Scientist: An arginine on one of the target's helices is met by glutamates from the nanobody. The target is an antibiotic biosynthesis monooxygenase.

Its sequence is: MIRRIWHGWTSPENADTYEALLKTEIFPAILAKRVRGFRRIELLRRPLGDEVEFVTIMWFDSIEAVKAFAGEDHETAYVPAKARAVLARFDVRSQHYELRETREGEDGEVGEDEETSGSSAGDAAPS

The starting nanobody is: QVQLVESGGGLVQAGGSLRLSCAASGSIFPIYEMGWYRQAPGKQRELVAAITSRGTTEYGDFVKGRFTISRGNAKNTVYLQMNSLSVEDTAVYYCAAVTATRSGTAYTYWGQGTQVTVSS

This is the structural model for those sequences.
Amino acid sequence: MIRRIWHGWTSPENADTYEALLKTEIFPAILAKRVRGFRRIELLRRPLGDEVEFVTIMWFDSIEAVKAFAGEDHETAYVPAKARAVLARFDVRSQHYELRETREGEDGEVGEDEETSGSSAGDAAPS
Amino acid sequence: QVQLVESGGGLVQAGGSLRLSCAASGSIFPIYEMGWYRQAPGKQRELVAAITSRGTTEYGDFVKGRFTISRGNAKNTVYLQMNSLSVEDTAVYYCAAVTATRSGTAYTYWGQGTQVTVSS
């Protein structure tokens, strides 16, 4: 299992345009390739003041699946011209990580123990 | 810091031609790609043409074979040959250069833009 990670940065004024481009054009085109061993793509976004950072995380079964997507020089990033029109800076090479372990967290239900405890969480709230 | 010097803009009659030039200087890192983008009032900046250091080209859909990007003999120089111009091509044309640091991050540098005005 491989995670292919890429970073791009826009100005704040270009960020919404870039996100829409990813969601309406770039990601659909990637999915339409139907690459064997490609599982998913995730988009993450965070503000950095003068820039907005975007991260894409692609899930592949293997490096061979990555090569089927990206070609023989598989670390080369795919950054189409419409994206380059709004990006201030970006990775020219994507990073590839082998998945070594996954552990599932169990969520706590909101209020699961609040009614039964009967006390305010005693001075634990501040901090 | 990369500096881009654009030239070749101006006023031209519809059906006419212009040739834009751009030279990049001051880069301490290899230039991965150079290209031309345009922006008309009230519109988003859009790709006109781009060329990589390996010679791969890309054009905006509106170009329809009318424009050609090429590398010049001088280092980090590109040209945009624009033929069959129409009033819809009126815009500010920006040169862009993409460099990559040793860490693998690319930065896009923009020129000041050159006005192209097509009259009927």

How do they fit together around that arginine?

Colleague: That is the target's Arg84, which forms salt bridges with the binder's Glu33 in CDR1 and Glu58 in the framework. Numbering runs sequentially along each chain, without an antibody scheme. The binder's framework also rests on helical residues, with Leu47 against the target's Ala81, and Tyr37 and Trp110 against its Ala85.

CDR3 runs alongside a target strand and the adjoining loop. The binder's Gly104, Ala106 and Thr108 make backbone hydrogen bonds with the target's Val92, Phe90 and Ala88, respectively. All structures and binding effects here are computed estimates, untested by experiment. Each trial is compared with the reference, the best design so far.

Scientist: Suppose the binder takes Thr105Arg/Tyr107Leu, both in CDR3. What happens to binding?

Colleague: Predicted binding decreases, so the starting design remains the reference. Both original residues lie against the target's Arg89, and the variant has no reliably modeled position on the target. A new arginine might repel Arg89, and leucine offers it no flat ring to rest on, but this trial cannot separate the two effects.

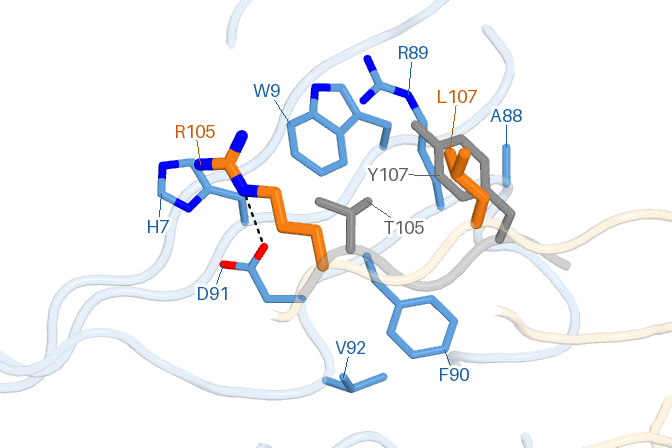
Thr105Arg/Tyr107Leu is shown with target residues including Trp9, Arg89 and Phe90, with old side chains in gray, new ones in orange and the target's residues in blue. Here and below, any dashes link polar atoms that lie close in one sampled model; only those that persist from model to model count as bonds in the text.

Scientist: If only improvements count, does Tyr107Met alone qualify?

Colleague: It doesn't; predicted binding is about flat, and tyrosine stays. Methionine rests against the target's Arg89 as tyrosine does, which suggests that a ring is not essential here. The binder's Thr105 also gains contact with the target's Trp9, Phe90 and Asp91, without an evident net benefit.

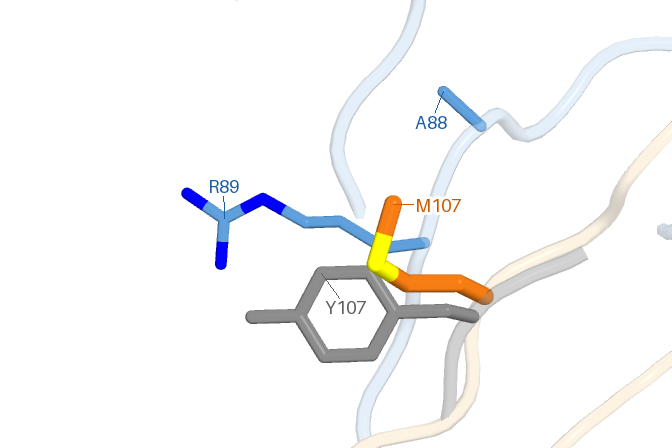
Tyr107Met is shown with the target's Ala88 and Arg89.

Scientist: True or false: the framework substitution Glu58Tyr would outperform the reference.

Colleague: False, it is predicted to underperform. Glutamate pairs its negative charge with the target's Arg84, whereas the tyrosine variant cannot be placed with confidence. A neutral ring cannot form that salt bridge, which is the likely cost.

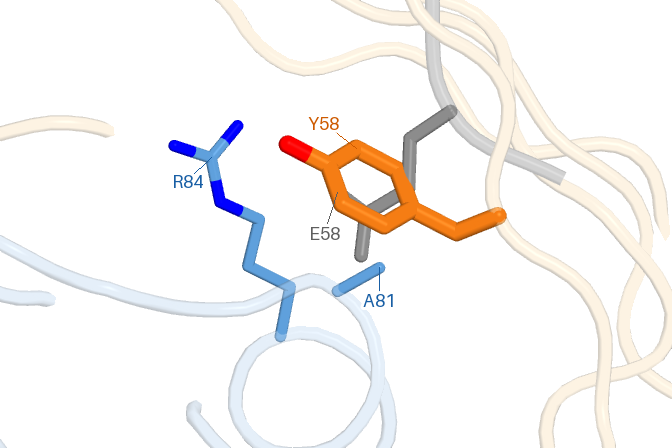
Glu58Tyr is shown with the target's Ala81 and Arg84.

Scientist: Is binding lower or higher after Ala106Trp in CDR3?

Colleague: Much lower, by prediction. Alanine nestles against the target's Phe90 while their backbones share a hydrogen bond. With tryptophan, no dependable bound arrangement emerges. Paired backbones hold the chains close together, so there is probably too little room for so large a side chain.

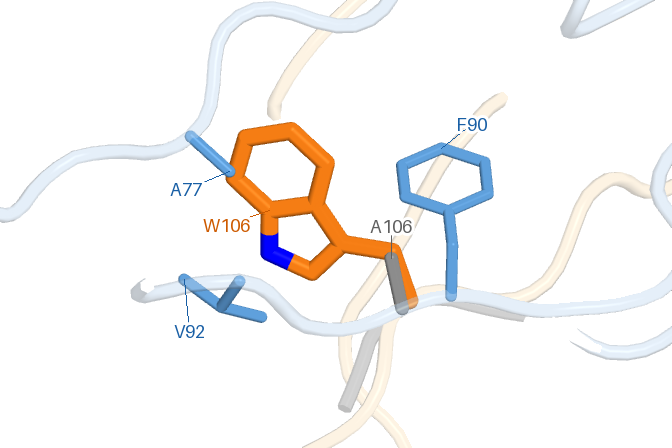
Ala106Trp is shown with the target's Ala77, Phe90 and Val92.

Scientist: And what happens with Ala106Tyr?

Colleague: Predicted binding decreases, though less severely. Alanine's close fit against the target's Phe90 again gives way to an uncertain placement. Crowding is a plausible cause here too, and the reference keeps alanine.

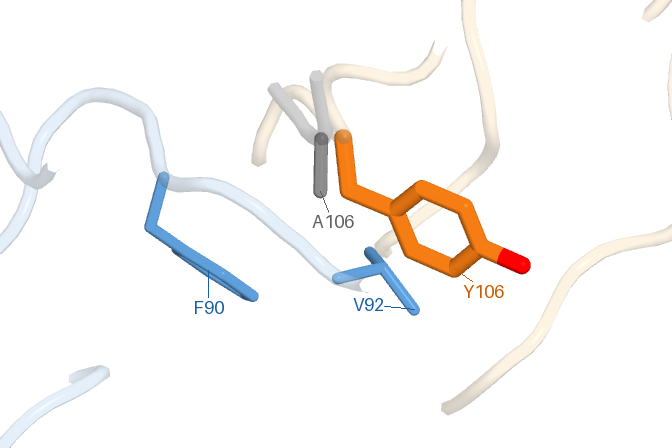
Ala106Tyr is shown with the target's Phe90 and Val92.

Scientist: Does Tyr107Trp qualify as an improvement?

Colleague: It doesn't; computed binding is about level, so the reference stands. Tryptophan takes over tyrosine's contact with the target's Arg89. That arginine seems to accept several large side chains, with no reward for a broader ring.

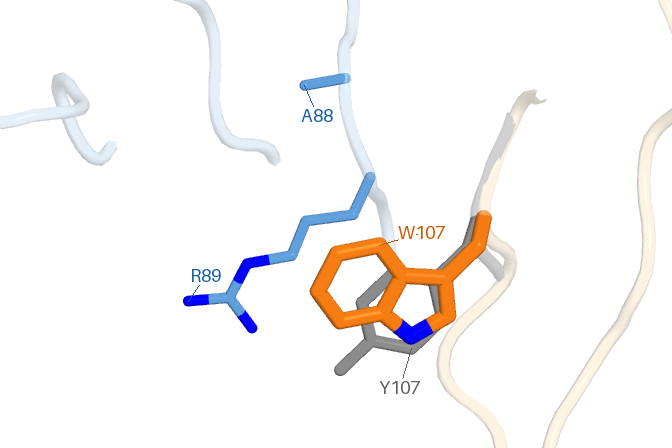
Tyr107Trp is shown with the target's Ala88 and Arg89.

Scientist: True or false: Ala106Met would beat the reference.

Colleague: False, it is expected to bind far more weakly. The modeled complex is too uncertain to show whether alanine's packing and backbone bond with the target's Phe90 survive. Methionine can bend where aromatic rings cannot, but flexibility apparently does not make up for the added volume.

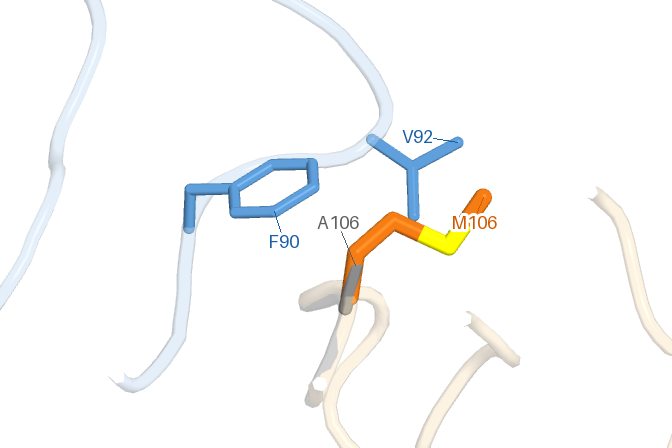
Ala106Met is shown with the target's Phe90 and Val92.

Scientist: Is binding lower or higher after Tyr32Ile in CDR1?

Colleague: Higher in the prediction, and this variant becomes the reference. Tyrosine has no consistent contact with the target, while isoleucine just grazes the target's Val92. Two aliphatic side chains suit each other, but so faint a contact does not really explain the gain.

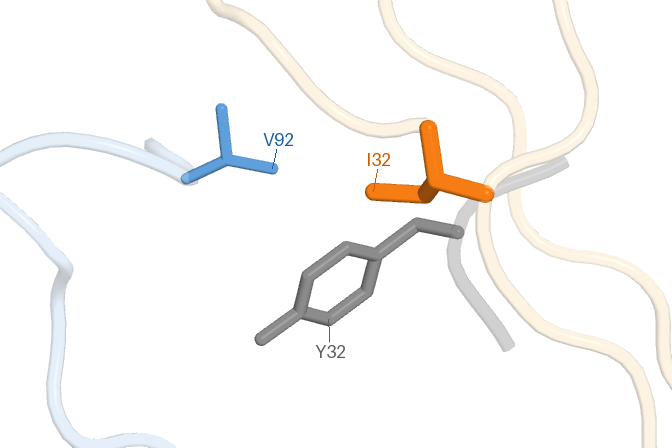
Tyr32Ile is shown with the target's Val92.

Scientist: With Ile32 in place, what happens on adding Glu58Asp/Val98Glu, in the framework and CDR3?

Colleague: Predicted binding falls sharply, and neither substitution is kept. In the reference, Glu58 pairs with the target's Arg84, and Val98 lightly brushes its Phe90. The variant has no trustworthy placement. Aspartate keeps the charge but may lack the reach, while glutamate at 98 would put a charge beside a hydrophobic ring. Either or both could be responsible.

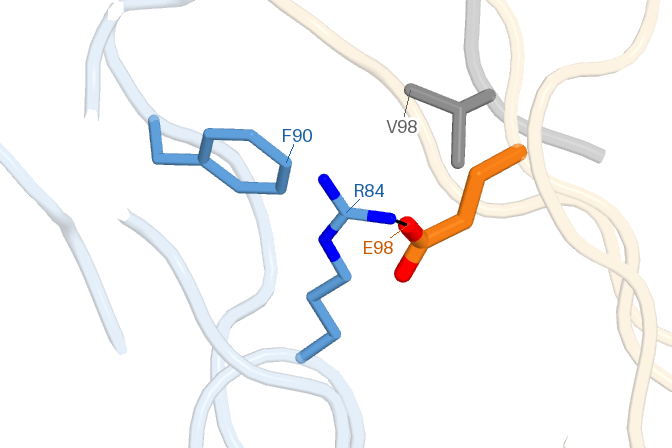
Val98Glu is shown with the target's Arg84 and Phe90.

Scientist: Does Val98Ile make the cut?

Colleague: It does; predicted binding rises greatly, and Ile98 joins Ile32 in the reference. Where valine only skims the target's Phe90, isoleucine sits firmly against it. The binder's Thr108 also gains a hydrogen bond to the backbone of the target's Leu87. The extra carbon probably fills a gap beside the ring, and may help the rest of CDR3 settle.

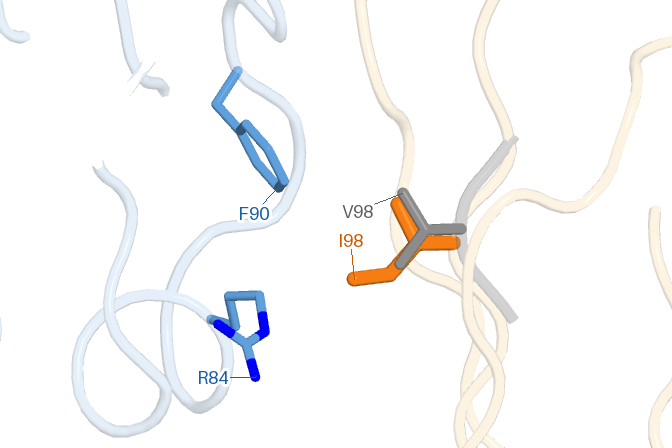
Val98Ile is shown with the target's Arg84 and Phe90.

Scientist: True or false: Thr105Ile/Thr108Ile, both in CDR3, would outperform that reference.

Colleague: True, it is predicted to bind better, and both are carried forward. At 105, threonine's glancing contacts with the target's Arg89 and Phe90 give way to isoleucine lying against its Trp9 and Arg89. At 108, the hydrogen bond to the target's Leu87 goes, the backbone bond with its Ala88 stays, and isoleucine presses against its Arg84, Leu87 and Phe90. Added nonpolar contact plausibly outweighs the lost bond, though neither substitution can be credited alone.

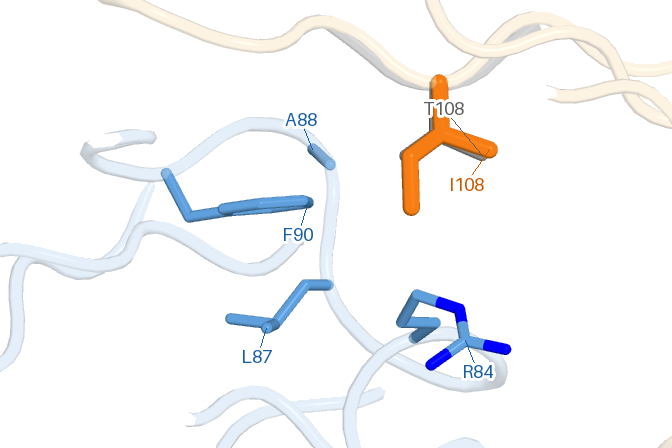
Thr108Ile is shown with the target's Arg84, Leu87, Ala88 and Phe90.

Scientist: Is binding lower or higher after Glu58Ser?

Colleague: Lower, as modeled, so glutamate stays. The salt bridge with the target's Arg84 disappears, and serine makes no lasting contact in its place. Serine is polar but short and uncharged, which suggests that polarity alone is not enough.

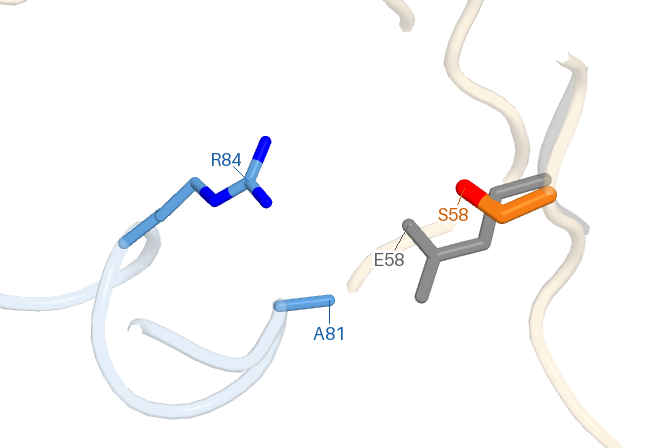
Glu58Ser is shown with the target's Ala81 and Arg84.

Scientist: Suppose the next trial is Ile108Val. What happens?

Colleague: Predicted binding increases, and Val108 enters the reference. Valine keeps the backbone bond with the target's Ala88 and the contact with its Phe90. It gives up isoleucine's contacts with the target's Arg84 and Leu87 and rests against Ala88 instead. The smaller branched side chain may simply fit more comfortably, since touching more of a target need not mean fitting it better.

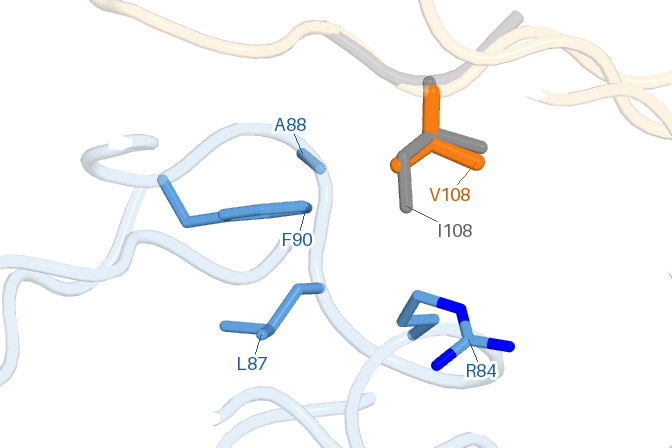
Ile108Val is shown with the target's Arg84, Leu87, Ala88 and Phe90.

Scientist: Does Ala106Val earn a place?

Colleague: It doesn't; predicted binding drops steeply. Valine retains alanine's backbone bond and packing with the target's Phe90, and even reaches its Val92. However, the binder's Val108 loses contact with Phe90. Even modest bulk at 106 may disturb the neighboring fit, in line with the larger side chains tried there.

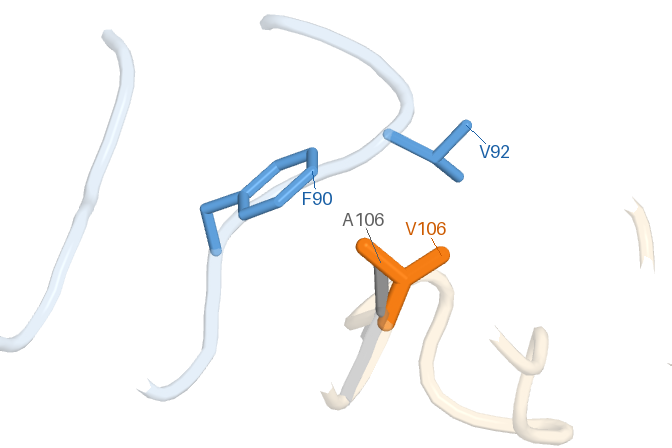
Ala106Val is shown with the target's Phe90 and Val92.

Scientist: True or false: Glu58Gly would do better than the reference.

Colleague: False, it is expected to do worse. Glycine has no side chain to offer the target's Arg84 and makes no stable contact elsewhere on the target. As with serine and tyrosine, the missing salt bridge is the simplest explanation.

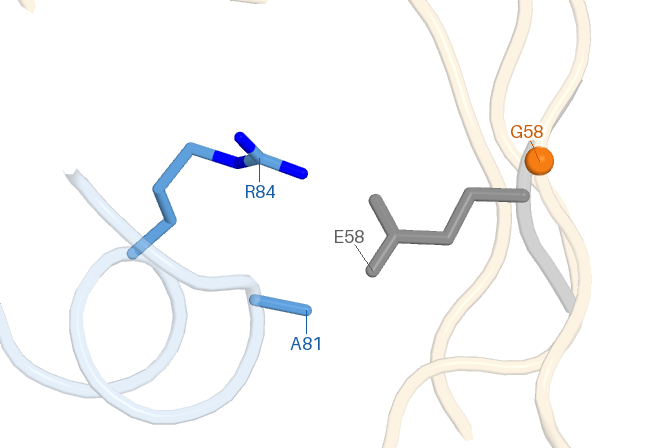
Glu58Gly is shown with the target's Ala81 and Arg84.

Scientist: Is binding lower or higher after Ile105Tyr?

Colleague: Lower in the prediction, so isoleucine stays. Both side chains lie against the target's Trp9, but with tyrosine the binder's Val108 no longer rests on the target's Phe90. The larger ring may shift CDR3 enough to loosen its fit farther along.

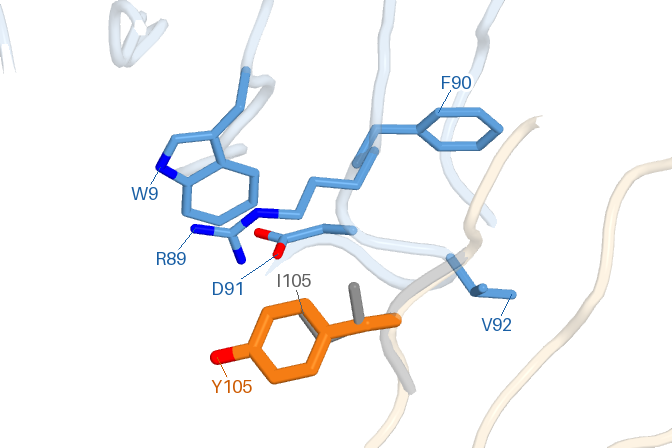
Ile105Tyr is shown with target residues including Trp9, Arg89 and Phe90.

Scientist: Which design ranks best overall?

Colleague: The one carrying Tyr32Ile/Val98Ile/Thr105Ile/Thr108Val. It is predicted to bind far better than the starting design, and its interface is modeled with confidence.

Its sequence is: QVQLVESGGGLVQAGGSLRLSCAASGSIFPIIEMGWYRQAPGKQRELVAAITSRGTTEYGDFVKGRFTISRGNAKNTVYLQMNSLSVEDTAVYYCAAITATRSGIAYVYWGQGTQVTVSS

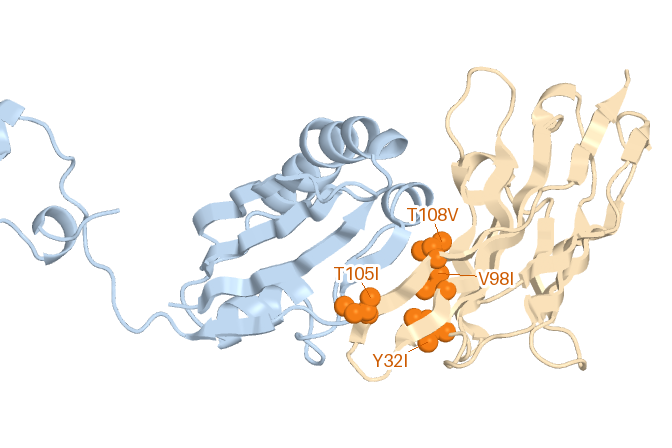
The whole final complex is shown with the target in pale blue, the binder in pale orange and the side chains that differ from the start as orange spheres.

Scientist: So what does this target want from a binder?

Colleague: The predictions favor a CDR3 whose backbone pairs with the target through positions 104, 106 and 108, supported by closely sized hydrophobic side chains. Around the target's Phe90, that means isoleucine at 98, alanine at 106 and valine at 108. Against its Trp9, isoleucine at 105 is preferred to tyrosine. Position 107 is more tolerant, with tyrosine, methionine and tryptophan serving about equally against the target's Arg89.

Outside CDR3, isoleucine is favored at 32, for unclear reasons. The best design keeps Glu33 and Glu58 paired with the target's Arg84, and Tyr37, Leu47 and Trp110 against its helical alanines, although of these only Glu58 is varied in the trials. The predictions argue against removing the charge at 58 and, less certainly, against adding one at 98. Above all, they disfavor every side chain tried at 106 that is larger than alanine.